# Mutating a nanobody against YggX

The target is the Fe(II) trafficking protein YggX from Myxococcota.

Target sequence: MNQARVVQCIKLGEELPGIPFQPLPTEFGKLLFEKVSMQAWQMWLRESPRLINTYRVDLQTAEGRAFLENQMKIFFGFEQGDMADTAWRPPEEG

The starting design is a 113-residue nanobody (VHH): QVQLVESGGGLVQPGRSLRLSCAASGYPISYAFVAWYRQAPGKQRELVASIDYLGAIKYADSVKGRFTISRDNGKNTVYLQMNSLKPEDTAVYYCNVGTATYWGQGTQVTVSS

Structure prediction before any mutation:
Amino acid sequence: MNQARVVQCIKLGEELPGIPFQPLPTEFGKLLFEKVSMQAWQMWLRESPRLINTYRVDLQTAEGRAFLENQMKIFFGFEQGDMADTAWRPPEEG
Amino acid sequence: QVQLVESGGGLVQPGRSLRLSCAASGYPISYAFVAWYRQAPGKQRELVASIDYLGAIKYADSVKGRFTISRDNGKNTVYLQMNSLKPEDTAVYYCNVGTATYWGQGTQVTVSS
Repeated sequence: MNQARVVQCIKLGEELPGIPFQPLPTEFGKLLFEKVSMQAWQMWLRESPRLINTYRVDLQTAEGRAFLENQMKIFFGFEQGDMADTAWRPPEEG
Repeated sequence: QVQLVESGGGLVQPGRSLRLSCAASGYPISYAFVAWYRQAPGKQRELVASIDYLGAIKYADSVKGRFTISRDNGKNTVYLQMNSLKPEDTAVYYCNVGTATYWGQGTQVTVSS
């Protein structure tokens, strides 16, 4: 049994067990593998269905995949930006 | 520990079909890049088909239209449906998960009269 590999998790800010598989074949997939913990990855896996359902993302299209990848980059902090809204939030009280 | 087991290979006549399976244990492959590679004797290992965690699929030109990769997350298994097999498809077929991270032991496919 191999010991779990640890990474300095960009999302959670601490050394944590990493993702056991590279999720994408791209340089971004390698970055996820090296910089994102399994715990942070699971947070994304819980969030991404909300985005897919809210925006009716078609993962069979390049546009749908690009949207989701962009949201992933923002979620983990690889890029600056705001996540797309997935639920109504009340306005700030004022 | 992740383990991969390929199966479904065999000896078949040209024009026939086979379905390869790559069963994974230890981690859900729905979160991974998965690819089938093949290696014929005396040749380098080559990519045949791949699917990433979002479902994006690629095929080698030599197999487009004949092979189909698919994934069953409930069984933690990736399949390669190989139709219209040719002698040139003869090779050991390997499942790879996470690019170069995990490899199966291979399953032999032989296409011959």

The model cannot place this nanobody on the target with confidence, so there are no dependable starting contacts. All structures and binding effects here are computed predictions, not experimental observations. Each mutant is made from, and compared with, the working design, meaning the best so far. Residues are numbered sequentially along each chain, without an antibody numbering scheme.

## 1. A32M

If A32M is engineered into the binder, the target is predicted to find it a looser partner. A methyl group in CDR1 becomes a long, flexible thioether. Neither version has a reliable pose, so contacts cannot explain the loss. Ala32 stays.

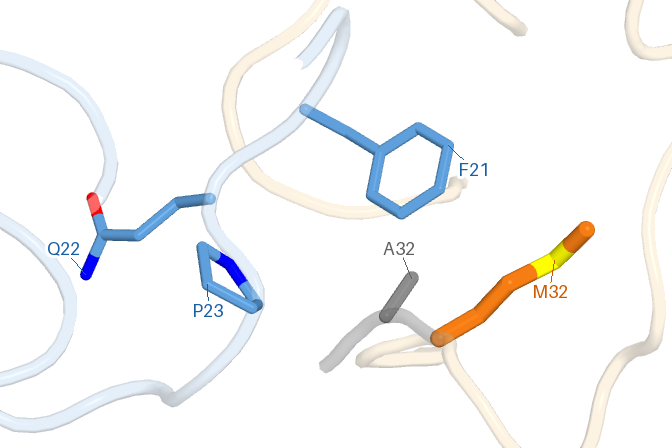
A32M near target Phe21, Gln22 and Pro23, with the old side chain gray, the new one orange and target residues blue. Only one of the repeated predictions is pictured each time, with dashes for its possible hydrogen bonds; a bond that most other predictions lack is treated as absent in the text.

## 2. T101S

As for T101S, the binder is predicted to bind about as well as before. This CDR3 mutation keeps the hydroxyl and drops a methyl group. Placement remains uncertain, and the working design retains Thr101.

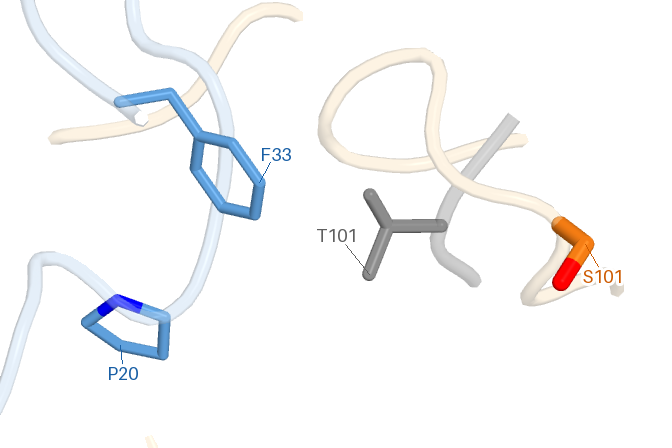
T101S with target Pro20 and Phe33.

## 3. Y53W

Once Y53W is introduced, the nanobody becomes a weaker binder in the model. The CDR2 phenol gives way to a larger indole, but the extra aromatic surface brings no settled pose to interpret. The mutation is dropped.

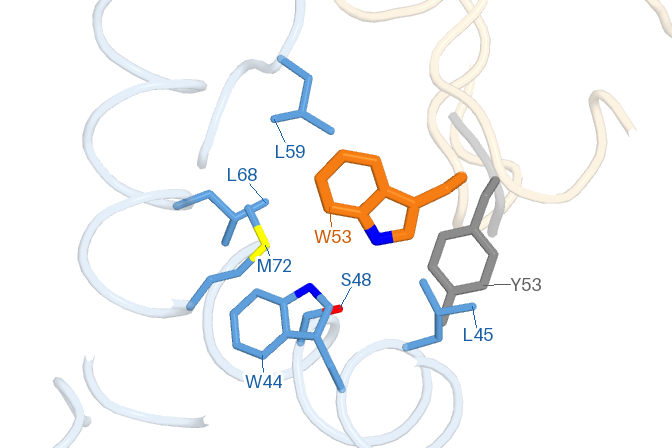
Y53W among target Trp44, Leu45, Leu68 and Met72, with the old binder overlaid on the new pose.

## 4. Y53R

If the binder carries Y53R, the target is expected to hold it more loosely. The same CDR2 position now has a flexible, positively charged side chain. With docking unresolved before and after, the decline cannot be tied to a contact. Tyr53 is kept.

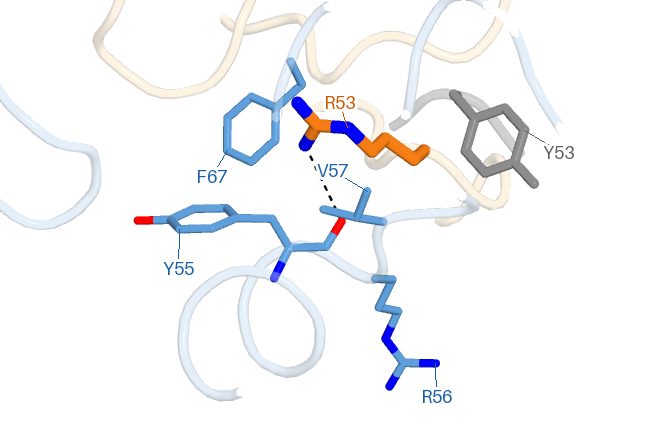
Y53R with target Tyr55, Arg56, Val57 and Phe67, the old binder overlaid on the new pose.

## 5. Y53M

As for Y53M, predicted binding ends up worse, again without a trustworthy pose. Methionine is hydrophobic but has neither ring nor hydroxyl. All three replacements fall short of binder Tyr53, suggesting that its particular shape and polarity matter, and it stays.

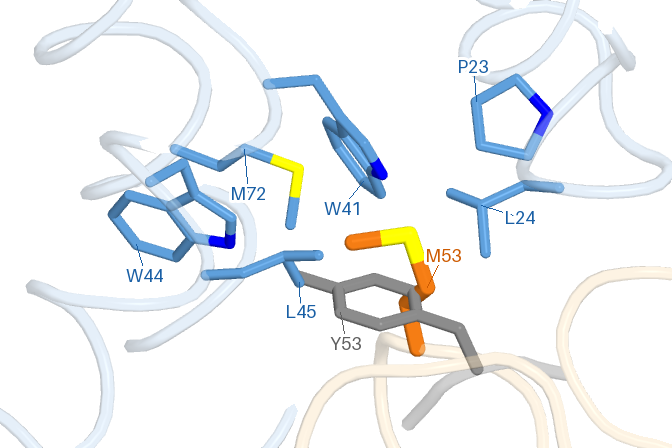
Y53M near target Pro23, Trp41, Trp44, Leu45 and Met72.

## 6. A56I

Once A56I is introduced, modelled binding is neither clearly tighter nor weaker. The added branched hydrocarbon in CDR2 leaves the binder's position in doubt, and the mutation is not carried forward.

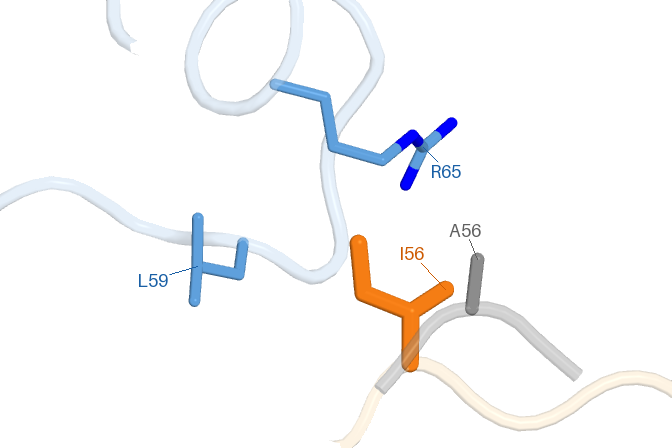
A56I with target Leu59 and Arg65.

## 7. T101W

If T101W is built in, the binder is predicted to make a looser partner. Serine is about neutral at this CDR3 site, so a bulky ring may be less welcome than a small polar group, though no reliable contacts back that inference. Thr101 remains.

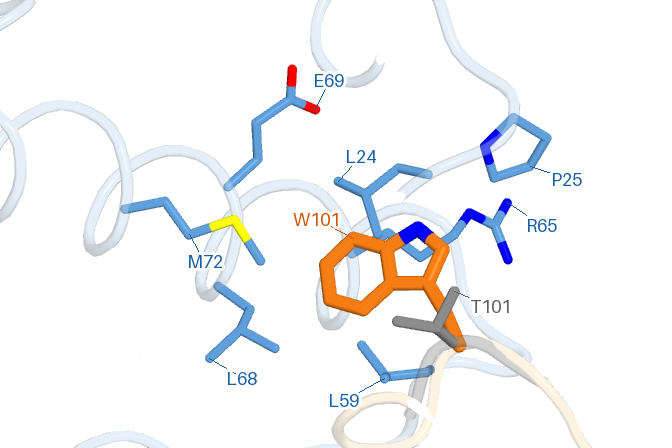
T101W with target Leu24, Pro25, Arg65 and Leu68, the old binder overlaid on the new pose.

## 8. F33D

As for F33D, the binder ends up with worse computed binding. A hydrophobic CDR1 ring becomes a short carboxylate, which is generally costly to bury. Neither pose is certain enough to show whether that applies here. The binder keeps Phe33.

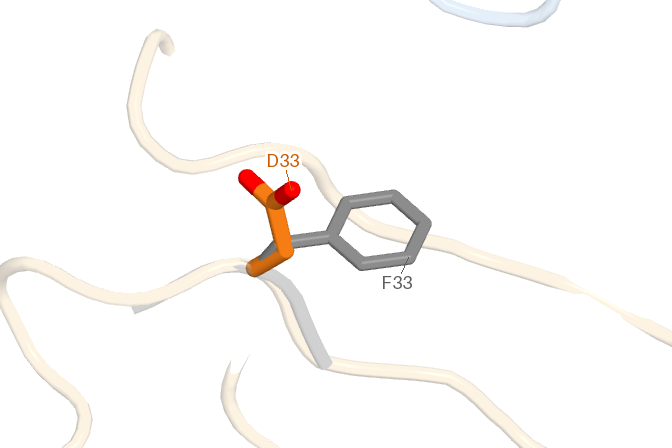
F33D with the old binder overlaid on the new pose and no target residue close enough to draw.

## 9. Y31W

Once Y31W is introduced, the nanobody is predicted to become a far tighter binder. With tyrosine at this CDR1 position there is no dependable placement. Now binder Trp31 rests against target Pro20 in a loop and against Met38, Trp41, Gln42 and Leu45 on a helix.

The broad indole plausibly spans this mostly hydrophobic patch better than a phenol, anchoring the binder to loop and helix together. The Y31W mutant becomes the working design.

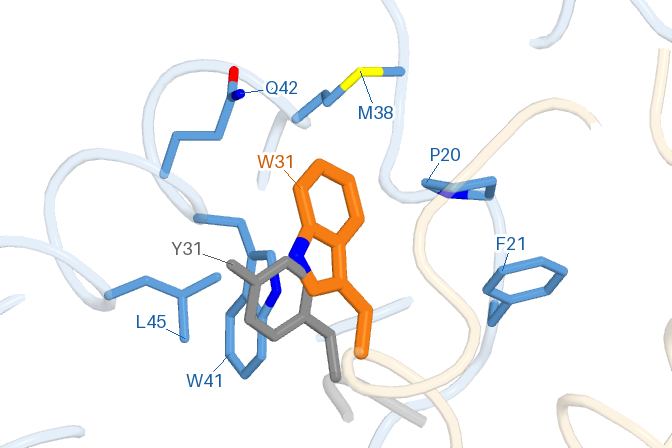
Y31W with target Pro20, Phe21, Met38, Trp41, Gln42 and Leu45.

## 10. G98A

If G98A is added, the target is expected to find the binder a much looser partner. Gly98 in CDR3 only grazes target Phe21 and Gln22, yet with alanine the pose becomes uncertain. There may be no room for a methyl group, or the loop may need backbone angles that favor glycine. Gly98 stays.

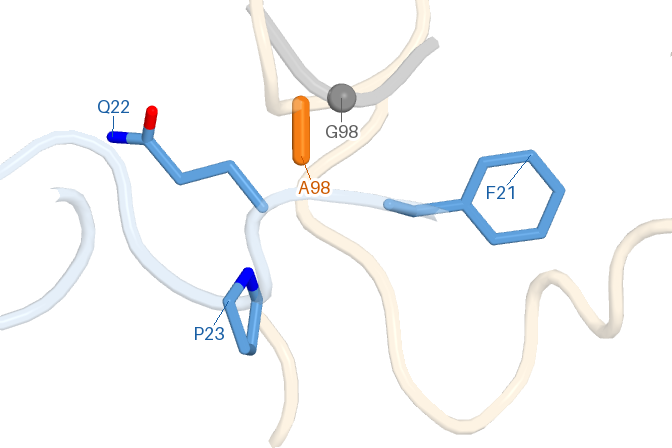
G98A overlaid on the earlier design's pose, with target Phe21, Gln22 and Pro23.

## 11. D52N

As for D52N, the binder ends up binding far worse in the model. Asp52 in CDR2 lies against target Leu24, while the asparagine mutant cannot be placed reliably. That contact does not explain why a neutral amide of similar size fares so poorly; the carboxylate may help organize the binder's own loop. Asp52 is retained.

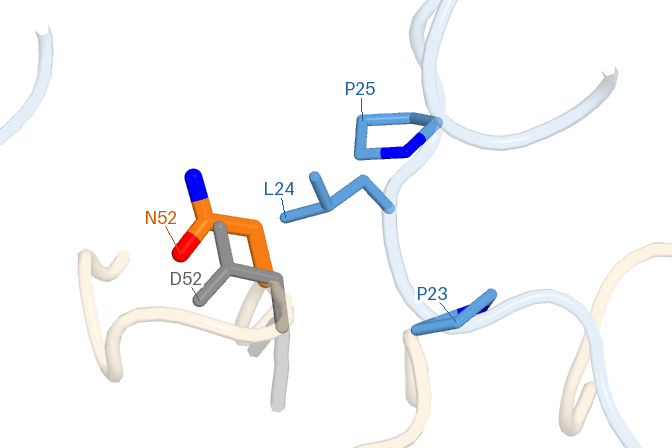
D52N overlaid on the earlier design's pose, with target Pro23, Leu24 and Pro25.

## 12. P28I

Once P28I is introduced, predicted binding becomes much weaker. Pro28 in CDR1 just brushes target Phe21, and isoleucine leaves no well-defined pose. Proline restricts the backbone, so its value may lie in shaping the loop that carries binder Trp31. The mutant is set aside.

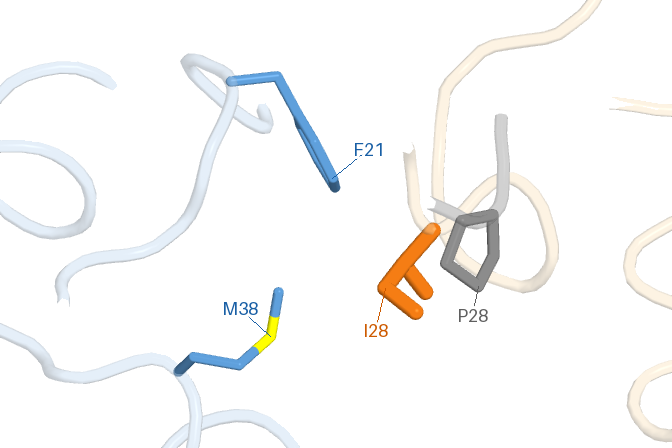
P28I with target Phe21 and Met38.

## 13. Y27W

If Y27W is engineered in, the binder is predicted to be a far looser partner. Tyr27 in CDR1 sits against target Pro20, Phe21 and Met38. Tryptophan meets the same residues, and binder Thr99 even gains a contact with target Pro25.

These contacts do not account for the loss, although the larger ring may fit less comfortably. The same exchange that helps at binder position 31 hurts here, and Tyr27 stays.

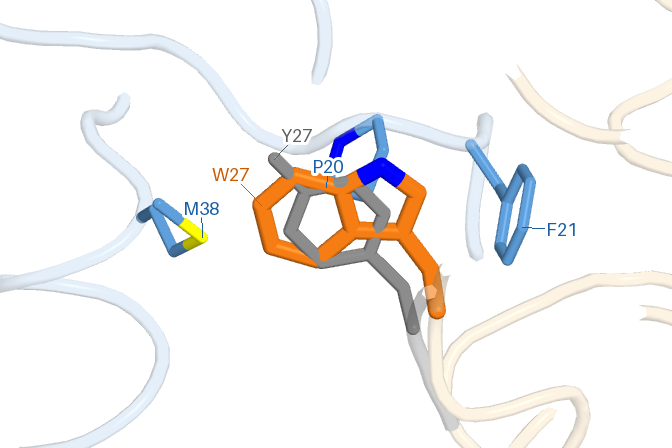
Y27W with target Pro20, Phe21 and Met38.

## 14. L54I

As for L54I, computed binding ends up far worse. Leu54 in CDR2 makes hydrophobic contact with target Leu59 and Leu68, whereas the mutant has no secure placement. Isoleucine has the same volume but branches closer to the backbone, so shape probably matters beyond hydrophobicity. Leu54 is kept.

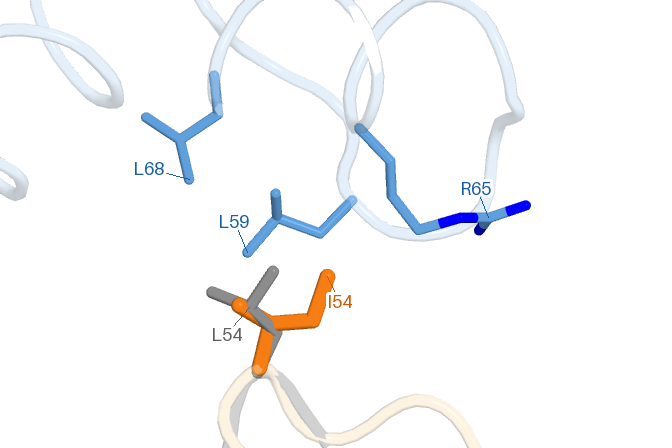
L54I overlaid on the earlier design's pose, with target Leu59, Arg65 and Leu68.

## 15. Y102F

Once Y102F is introduced, the nanobody is expected to be a much weaker binder. Tyr102 in CDR3 leans on target Phe21, and removing its hydroxyl leaves the docking unresolved. No hydrogen bond to the target explains this; the hydroxyl might instead support the binder's own structure. Tyr102 remains.

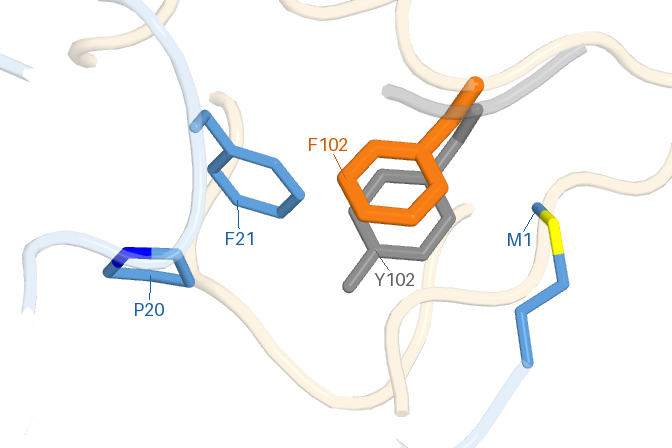
Y102F overlaid on the earlier design's pose, with target Met1, Pro20 and Phe21.

## 16. P28L

If the binder carries P28L, the target is predicted to hold it far more loosely. Proline's light contact with target Phe21 again gives way to an uncertain pose. Leucine and isoleucine branch differently yet both fare badly, pointing to loss of the proline ring or to added bulk. Pro28 stays.

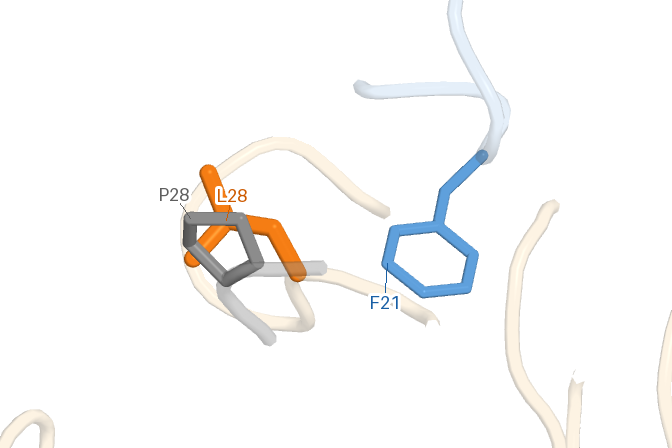
P28L overlaid on the earlier design's pose, with target Phe21.

## 17. T99V

As for T99V, the binder is predicted to bind far better. Thr99 in CDR3 both touches target Gln22 and hydrogen-bonds to it. Valine, with a methyl in place of the hydroxyl, keeps the packing and loses the bond. Elsewhere, binder Leu54 gains contact with target Leu24.

The hydrogen bond may not repay the cost of stripping water from the hydroxyl, and a nonpolar group of similar shape may let the interface seat better. T99V joins Y31W in the working design.

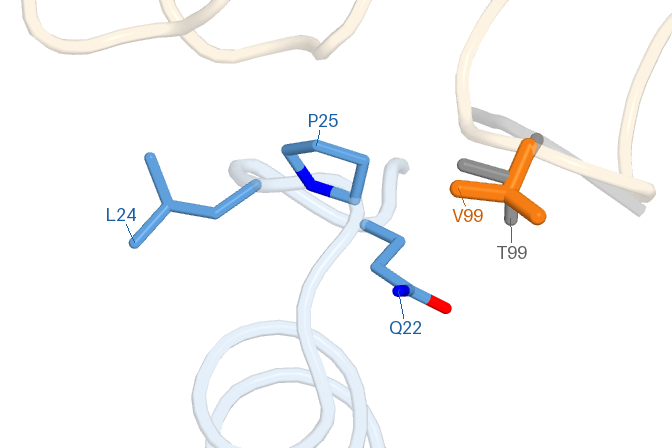
T99V with target Gln22, Leu24 and Pro25.

## 18. A32I

Once A32I is introduced, modelled binding becomes far weaker. Ala32 in CDR1 is tucked against target Phe21, and the isoleucine mutant has no reliable pose. Methionine here also weakens predicted binding in the starting design, so the site probably has room only for a small side chain. Ala32 is retained.

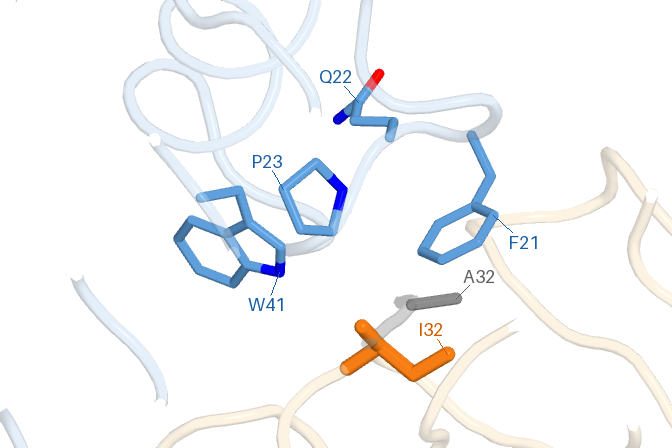
A32I with target Phe21, Gln22, Pro23 and Trp41.

## The final design

The best design overall is Y31W/T99V, which has a confidently modelled interface and is predicted to bind far better than the start.

Final sequence: QVQLVESGGGLVQPGRSLRLSCAASGYPISWAFVAWYRQAPGKQRELVASIDYLGAIKYADSVKGRFTISRDNGKNTVYLQMNSLKPEDTAVYYCNVGVATYWGQGTQVTVSS

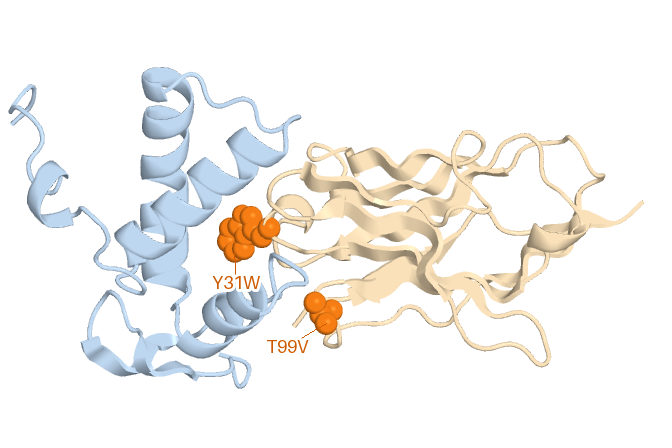
The whole final complex, with the target pale blue, the binder pale orange and the Y31W/T99V side chains as orange spheres.

## What this target wants from a binder

The predictions favor a largely aromatic and hydrophobic surface fitted around the target loop from Pro20 to Pro25 and its neighboring helices. In CDR1 they favor tryptophan at 31, covering target Pro20, Met38, Trp41 and Leu45, and tyrosine at 27, against target Pro20, Phe21 and Met38. Binder Val2, Ala32, Val97 and Tyr102 also gather around target Phe21. At binder position 99, valine suits target Gln22 better than threonine does, despite the lost hydrogen bond.

Binder Phe33 forms backbone-to-backbone hydrogen bonds with target Gln22 and Pro23 and lies against Leu24 and Pro25, as binder Asp52 also touches that latter pair. Binder Tyr53 bonds backbone to backbone with target Pro23, hydrogen-bonds to Trp44, and nestles among Pro23, Trp41, Leu45 and Met72. Both aromatics appear worth keeping, although their replacements are tested only in the uncertainly placed starting design. Binder Leu54 reaches target Leu24, Arg65 and Leu68, and binder Ala56 also meets Arg65.

The predictions argue against enlarging binder Tyr27, Ala32 or Gly98, putting tryptophan at 101, or trading Pro28 for a branched aliphatic residue. They also disfavor the seemingly mild D52N, L54I and Y102F, suggesting that charge, branching and a single hydroxyl can each matter even where contacts with the target do not show why.